A binder for this site on the chemotaxis protein CheW from Methanomicrobiales faces a mixed chemical problem: hydrophobic side chains, exposed strand backbone and charges of both signs lie close together. Covering one kind of group often means burying another. All structures and binding effects described here come from computation, not experiment.

The target sequence is: MAASVDVVEFQLGEEHYALDIQIAREIVEMMPITPLPRAPRYLAGIINLRGEITNIIDLRNLLGLPESDGMEGQKIVVLMPDAAGGSNIGIIVDDVHSVIQVREEDIERINEGITSSISSYVKGIIKIGCEGDEKAKTLIIWLDVQKVINDLGNYQNAP

The starting binder, a nanobody, is: QVQLQESGGGLVQPGGSLRLSCAASGFIDSIRMMRWYRQAPGEEREFVAFIFLRGGSTNYADSVKGRFTISRDNGKNTLYLQMNSLKPEDTAVYFCVALDESGRDSWGQGTQVTVSS

The predicted pose of the binder on its target:
């Protein structure tokens, strides 16, 4: 029997994503973000979270998704420092839904042939059924948030 | 180094209510998230609810949303699961789980909830 892992389901635009529960430190409601001068577009700015300065990443911008038409209901998922290279990082998501137990039979792996650059950030596609209705099944993009954040560090340090 | 002990399980009629408790001891200041899972005989363990201790964000599995409430009593280091409108499908062993700052889960021993006429 293959091992299973729990993931937190969240939403960006019309699509459903997931990240490993182990990398989430806390989830907070959206709050005013202080912009930083000359920051990359994917860096929304910083917040003061109970005395800790936390860098806020606009995940929609980073992934090249359409901009949000509003801020209502958005959340910030604050990452574990270990998952963020020792930094205090939060990511903006449009909503947080549930925790899903992922088993190997629920996963469809993405081949390199069609979406090779995107597939490097995707652990797989999760297909979860709702009470036996095949049309109600949700496709969830299991995102490798650690790799996304690590590549940001490498980009900033590249000559 | 976190120890968890569940209580409050039992036999209840459909439509009834139960309140589960999970007492945490040991190095409890390291806990950042707590969860309830359940497991019926012959089935895989199922997520029920979570609460992040900083900020207090909660969420629930769809099957229990609107009927179950997760909460915490800071003064007693106790996690609760208030279960209302119970159904036979809620019959399971319920487990309390704590996730610490190092990413380690600590599990309780579980408490049996049985919903039947």
């Amino acid at each position: 029997m293959a091992a299973s892992v729990d993931v937190v389901e969240f939403q960006l635009g019309e699509e459903h994503y997931a990240l490993d529960i182990q990398i989430a430190r806390e989830i907070v409601e959206m709050m005013p973000i202080t912009p930083l001068p000359r920051a990359p577009r994917y860096l929304a700015g910083i917040i003061n979270l109970r005395g800790e300065i936390t860098n806020i990443i606009d995940l929609r911008n980073l992934l090249g998704l359409p901009e949000s038409d509003g801020m209502e209901g958005q959340k910030i998922v604050v990452l574990m420092p270990d998952a963020a290279g020792g930094s205090n990082i939060g990511i903006i998501v449009d909503d947080v839904h549930s925790v899903i137990q992922v088993r190997e039979e629920d996963i469809e792996r993405i081949n390199e042939g069609i979406t090779s650059s995107i597939s490097s950030y995707v652990k797989g596609i999760i297909k979860i059924g709702c009470e036996g209705d095949e049309k109600a099944k949700t496709l969830i993009i299991w995102l490798d948030v650690q790799k996304v954040i690590n590549d940001l560090g490498n980009y900033q340090n590249a000559p | 180094q976190v120890q968890l002990q569940e209580s409050g399980g039992g036999l209840v009629q459909p439509g009834g209510s139960l309140r589960l408790s999970c007492a945490a001891s040991g190095f409890i200041d390291s806990i950042r998230m707590m969860r309830w899972y359940r497991q019926a005989p012959g089935e895989e363990r199922e997520f029920v609810a979570f609460i992040f201790l900083r900020g207090g964000s909660t969420n629930y599995a769809d099957s229990v949303k609107g009927r179950f409430t997760i909460s915490r009593d800071n003064g007693k280091n106790t996690l609760y699961l208030q279960m209302n409108s119970l159904k036979p499908e809620d019959t399971a062993v319920y487990f309390c789980v704590a996730l610490d700052e190092s990413g380690r889960d600590s599990w309780g021993q579980g408490t049996q909830v049985t919903v039947s006429s």

Residues are numbered sequentially along each chain, not by an antibody scheme. At the start, binder F50 and F52 in CDR2 lie against target I27, while F47 and F50 cover target V99. Binder R32, S57 and N59 hydrogen-bond to the target's backbone. Each variant is made from the running best, initially this design, and compared with it.

If D29→F is applied to the binder, binding is predicted to fall sharply. This CDR1 aspartate has no steady contact with the target, yet the variant cannot be placed on the target with confidence. Contacts do not explain the loss; the aspartate may help shape its loop.

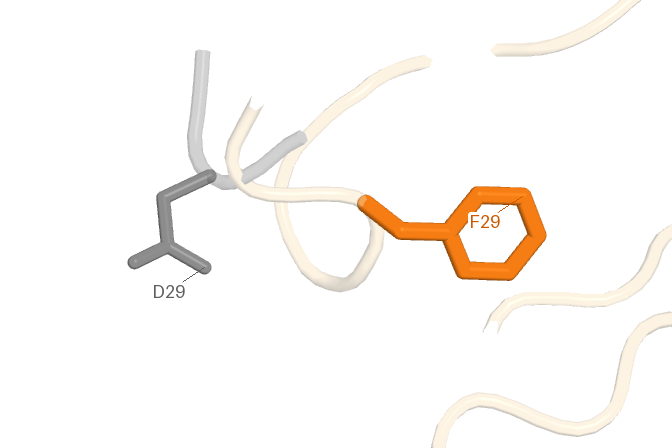
D29→F laid onto the earlier design's pose, with the old side chain gray and the new one orange; target residues, blue in close-ups, are too distant to appear. Only one of the repeated predictions is pictured each time, with dashes for its possible hydrogen bonds; the text counts only contacts that most of the models share.

R54→P + L99→M: a worse binder, by prediction. Binder R54 in CDR2 rests against target R50, near the likewise positive R25, and L99 in CDR3 only grazes target I21. Proline removes the charge but also constrains the backbone. The variant has no reliable pose, and the mutations' effects cannot be separated.

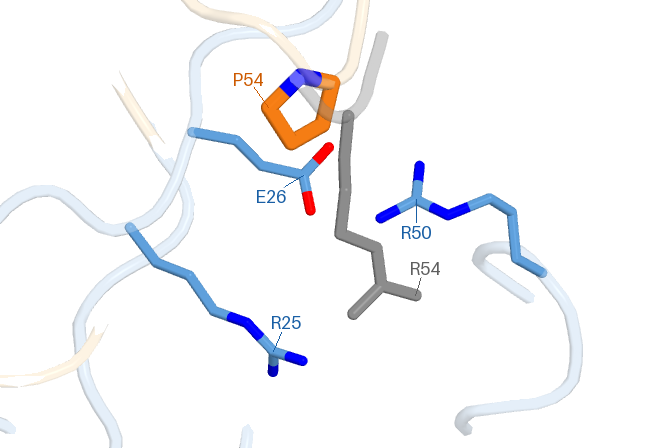
R54→P with target R25, E26 and R50.

The S57→T + G103→R variant shows better predicted binding. In CDR2, threonine keeps serine's packing and backbone hydrogen bond with target I27. In CDR3, where glycine hardly reaches target Q22, arginine lies against it and forms a salt bridge with target D82; binder L99 also settles on Q22. The charge pair is a plausible cause, though neither mutation is tested alone. Both are carried forward in the new running best.

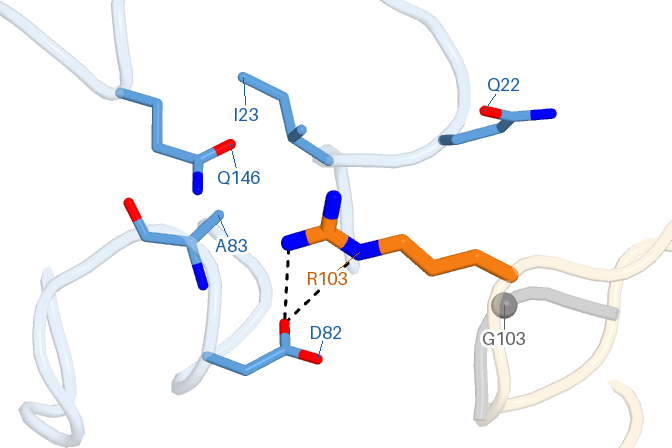
G103→R with target Q22, I23, D82, A83 and Q146.

Within the binder, the F52→D change decreases its predicted affinity for the target. Phenylalanine spans the target from A24 through I27. Aspartate hydrogen-bonds to the I27 backbone but packs only against E26. A small, charged group beside a glutamate is probably a poor exchange for broad nonpolar cover.

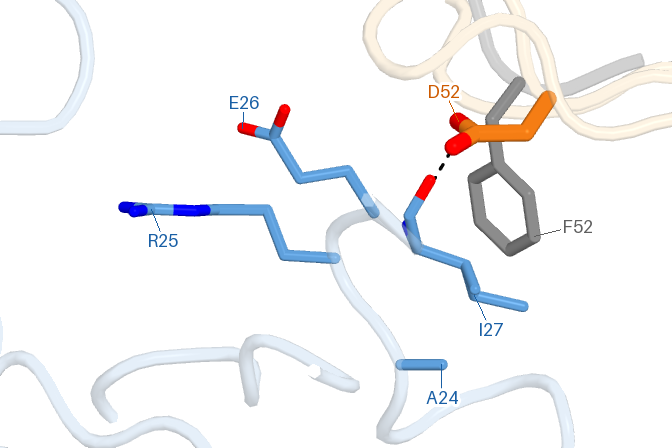
F52→D with target A24, R25, E26 and I27.

With F52→G + T57→I, binding is expected to drop steeply. Glycine removes the ring covering target A24 through I27, and isoleucine lacks the hydroxyl of binder T57, which hydrogen-bonds to the I27 backbone. No dependable pose emerges, and either mutation could be responsible.

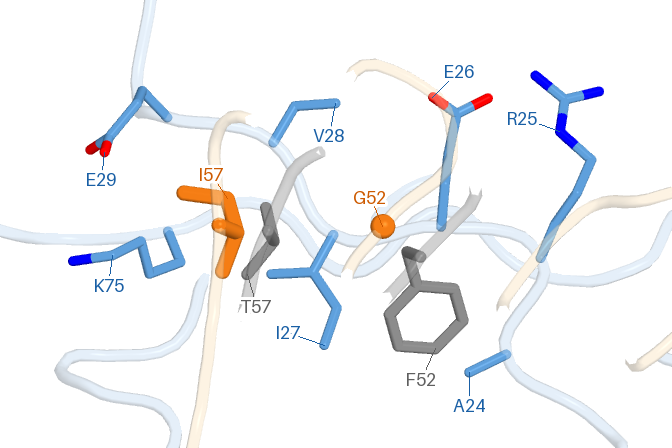
F52→G + T57→I with target A24 through E29 and K75.

R32→I + G55→D: a much worse binder in the model. Binder R32 in CDR1 hydrogen-bonds to the target A24 backbone and lies against R25 and M80, while G55 in CDR2 skims target E26 and I27. Isoleucine cannot make that side-chain bond, and aspartate may repel E26. With the pose uncertain and the mutations paired, both explanations remain tentative.

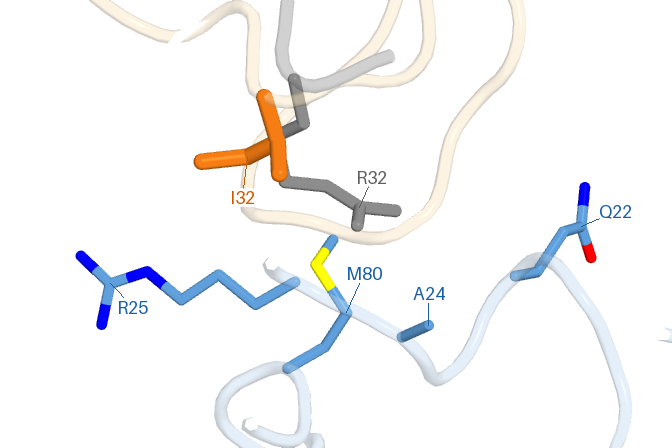
R32→I with target Q22, A24, R25 and M80.

The T57→R variant shows poorer predicted binding. Arginine still touches target I27 and gains a salt bridge with target E29, but threonine's backbone hydrogen bond disappears, as do those from binder R32 to target A24 and binder N59 to target V96. The new charge pair apparently does not repay the wider disturbance.

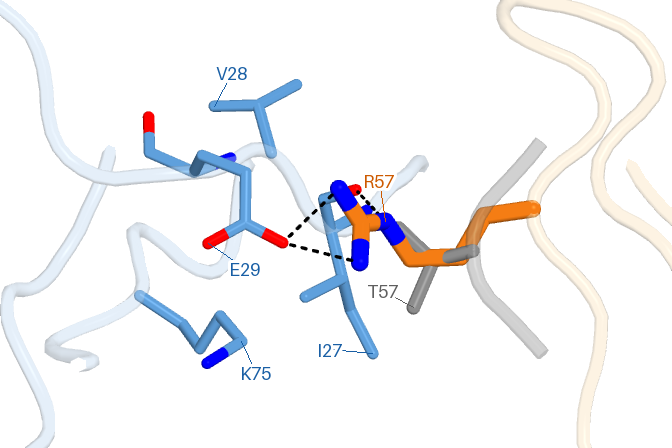
T57→R with target I27, V28, E29 and K75.

The R103→L change in the binder greatly decreases its computed affinity. Leucine offers nonpolar surface but cannot replace arginine's salt bridge to target D82, and the complex loses its well-defined pose. This single mutation suggests that the position needs arginine's charge or reach.

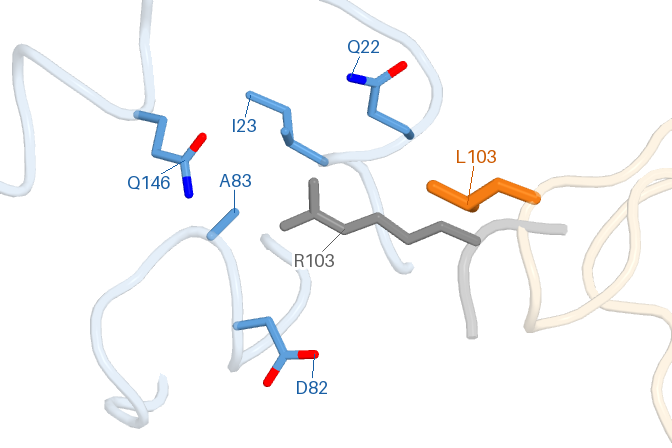
R103→L with target Q22, I23, D82, A83 and Q146.

If R54→E is applied, predicted binding goes down. In the running best, binder R54 pairs with target E26 while sitting near the positive R25 and R50. Glutamate reverses the arrangement, pairing with R50 but facing E26, and binder R32 loses its hold on target A24 and R25. Among mixed charges, reversal seems merely to move the repulsion.

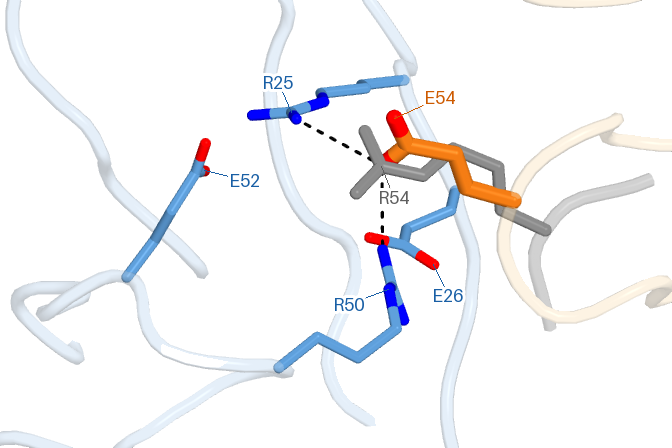
R54→E with target R25, E26, R50 and E52.

F52→V: a far weaker binder, as modelled. Of the target stretch from A24 through I27 that phenylalanine covers, valine reaches only E26. Hydrophobic character alone is evidently insufficient when the side chain is this short.

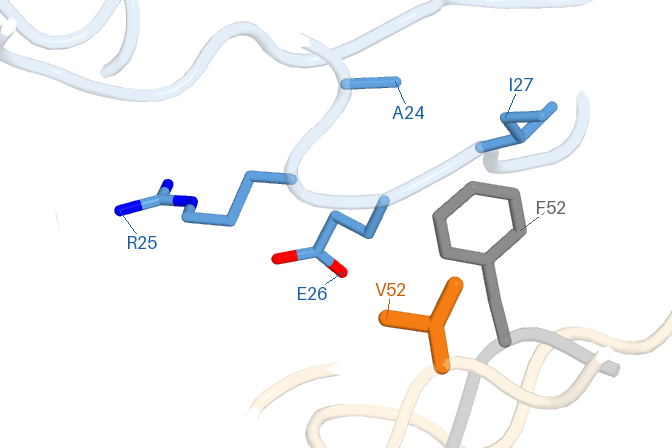
F52→V with target A24, R25, E26 and I27.

The T57→Y variant shows improved predicted binding. Tyrosine gives up the hydrogen bond to the target I27 backbone but keeps packing on that residue and extends to target K75. Its broad ring and polar tip may suit a surface where nonpolar and charged side chains meet. Y57 joins the running best.

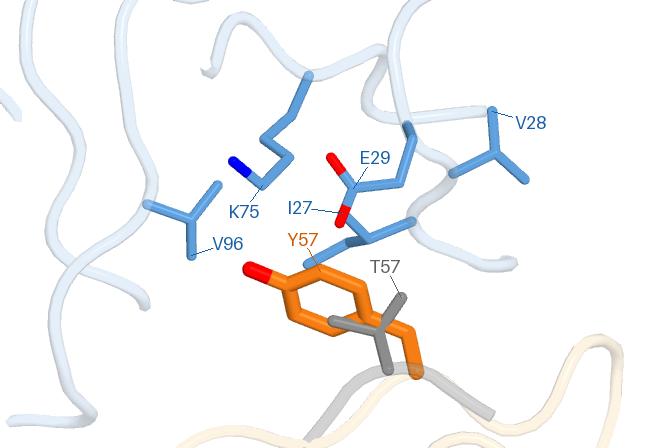
T57→Y with target I27, V28, E29, K75 and V96.

Within the binder, F52→L increases predicted affinity. Leucine covers target A24 through I27 just as phenylalanine does. Around it, binder F47, F50 and N59 gain packing on target D6, I21 and S98, respectively, while binder R32 loses backbone hydrogen bonds and R35 leaves target I21. The smaller side chain may let the neighboring surface seat more closely. L52 is carried forward.

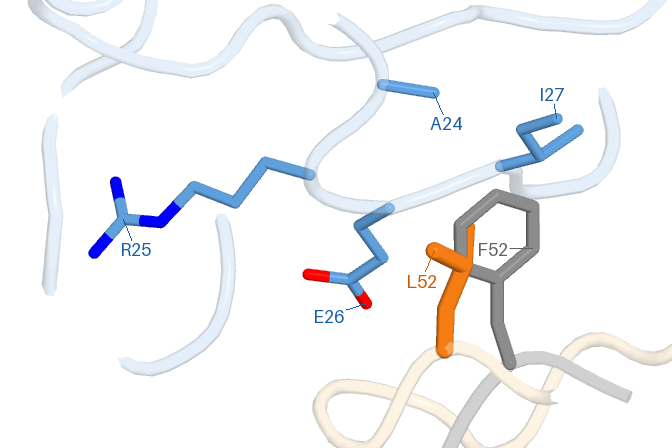
F52→L with target A24, R25, E26 and I27.

If Y57→F is made, binding is expected to fall greatly. Phenylalanine keeps the packing on target I27 and also touches K75 and V96, so lost contacts do not account for the result. The missing hydroxyl appears to matter, perhaps by keeping the ring's tip compatible with water.

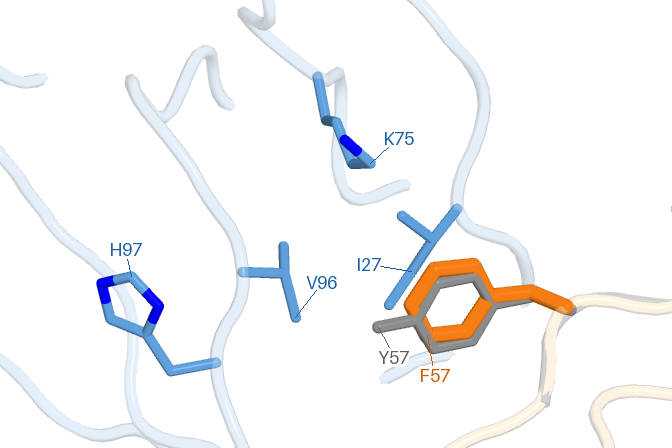
Y57→F with target I27, K75, V96 and H97.

L53→I: essentially no change in predicted binding. Neither side chain at this CDR2 position makes steady contact with the target. A backbone hydrogen bond appears between binder Y60 and target V99 without evident benefit, and the running best keeps L53.

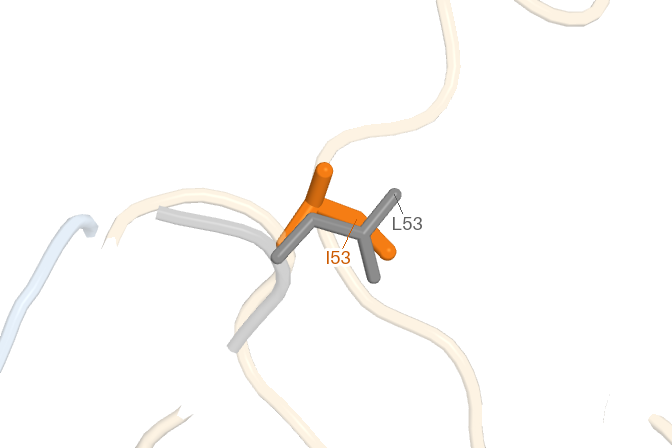
L53→I, with no target residue near enough to draw.

The L52→Y variant shows poorer computed binding. Tyrosine covers the same target stretch as leucine and adds a hydrogen bond to the A24 backbone. However, binder F47 and F50 lose their packing on target D6 and I21, and binder R54 loses its salt bridge to target E26. The extra bulk may unseat these neighbors.

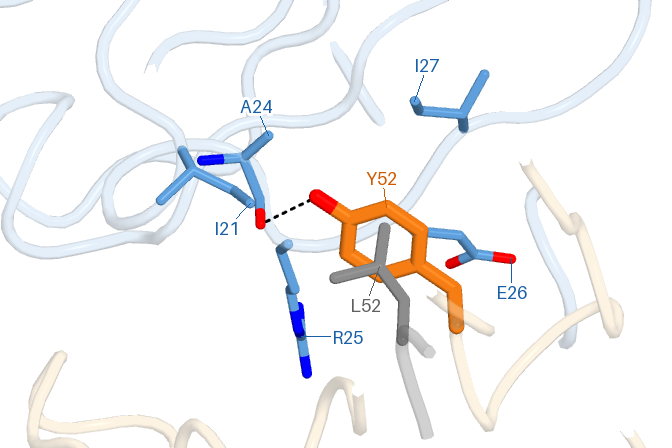
L52→Y with target I21, A24, R25, E26 and I27.

Together, G55→Q + N59→D greatly decrease the binder's predicted affinity. Binder G55 sits at the fringe of target E26 and R50, where glutamine may be crowded. Binder N59 hydrogen-bonds to the target H97 backbone and lies on S98 and V99; aspartate lacks its amide donor. No trustworthy pose remains, and neither mutation can be singled out.

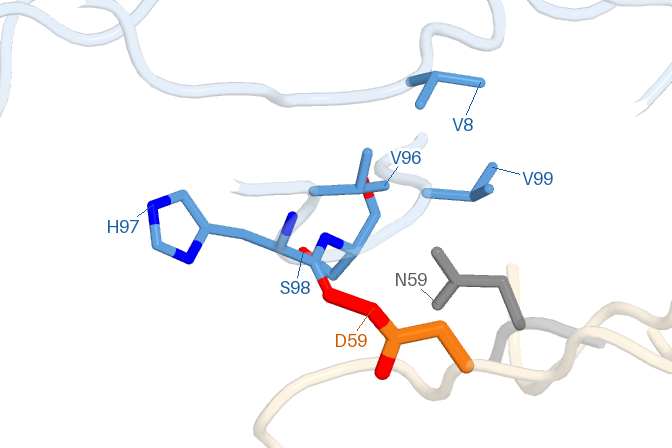
N59→D with target V8, V96, H97, S98 and V99.

If L52→V is applied, modelled binding goes down. Valine again touches only target E26, and the D6 and I21 packing by binder F47 and F50 is lost, along with the salt bridge from binder R54 to E26. Binder R32 regains its backbone hydrogen bonds, but these apparently cannot compensate for the short side chain.

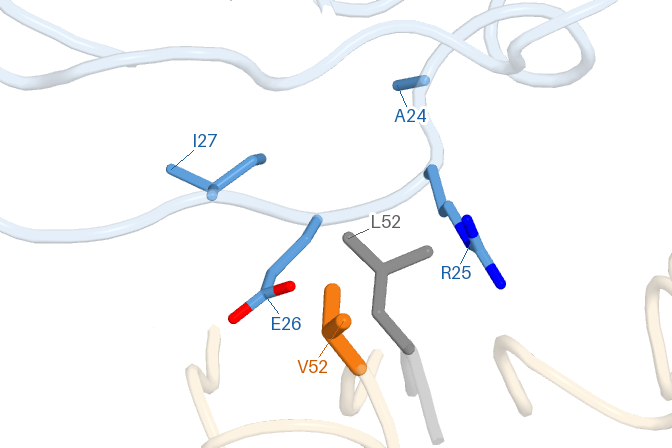
L52→V with target A24, R25, E26 and I27.

L52→F + R54→P: a much worse binder, by prediction. Phenylalanine still spans target A24 through I27, but the packing gained with leucine on D6, I21 and S98 disappears. Proline touches target E26 yet forfeits arginine's salt bridges to target E26 and E52. Both mutations may contribute, since leucine has already outperformed phenylalanine here.

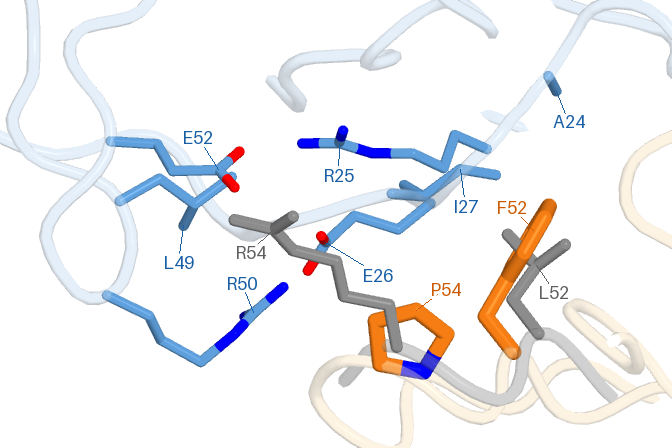
L52→F + R54→P with target A24 through I27, L49, R50 and E52.

The best design overall carries F52→L + S57→Y + G103→R. It is predicted to bind far better than the start, with a confidently modelled interface.

Its sequence is: QVQLQESGGGLVQPGGSLRLSCAASGFIDSIRMMRWYRQAPGEEREFVAFILLRGGYTNYADSVKGRFTISRDNGKNTLYLQMNSLKPEDTAVYFCVALDESRRDSWGQGTQVTVSS

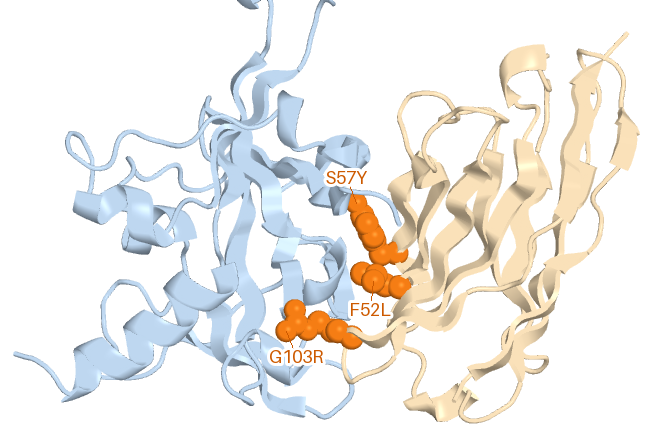
The final complex, with the target pale blue, the binder pale orange and the side chains that differ from the start as orange spheres.

The predictions favor a binder that covers target A24 through I27 with a nonpolar side chain of intermediate size at position 52. Leucine does best; valine and aspartate cover too little, and aromatic rings seem to fit less well. At binder position 57 they favor tyrosine against target I27, hydroxyl included, over threonine, arginine or phenylalanine. Arginine is preferred at binder position 103, pairing with target D82, and at 54, pairing with target E26 and E52 despite the positive charges nearby.

Around these positions, the favored design keeps binder F47 and F50 over target V99, M33 and F50 on target I21, Y37 bonded to target D6, and N59 bonded to the target H97 backbone. The predictions argue against phenylalanine at binder position 29, leucine at 103 and glutamate at 54. Proline at 54 and mutations of binder R32, G55, N59 and L99 also warrant caution, though they are tested only in pairs. Above all, the predictions favor side chains that preserve their neighbors' fit over those that add a hydrogen bond or salt bridge at its expense.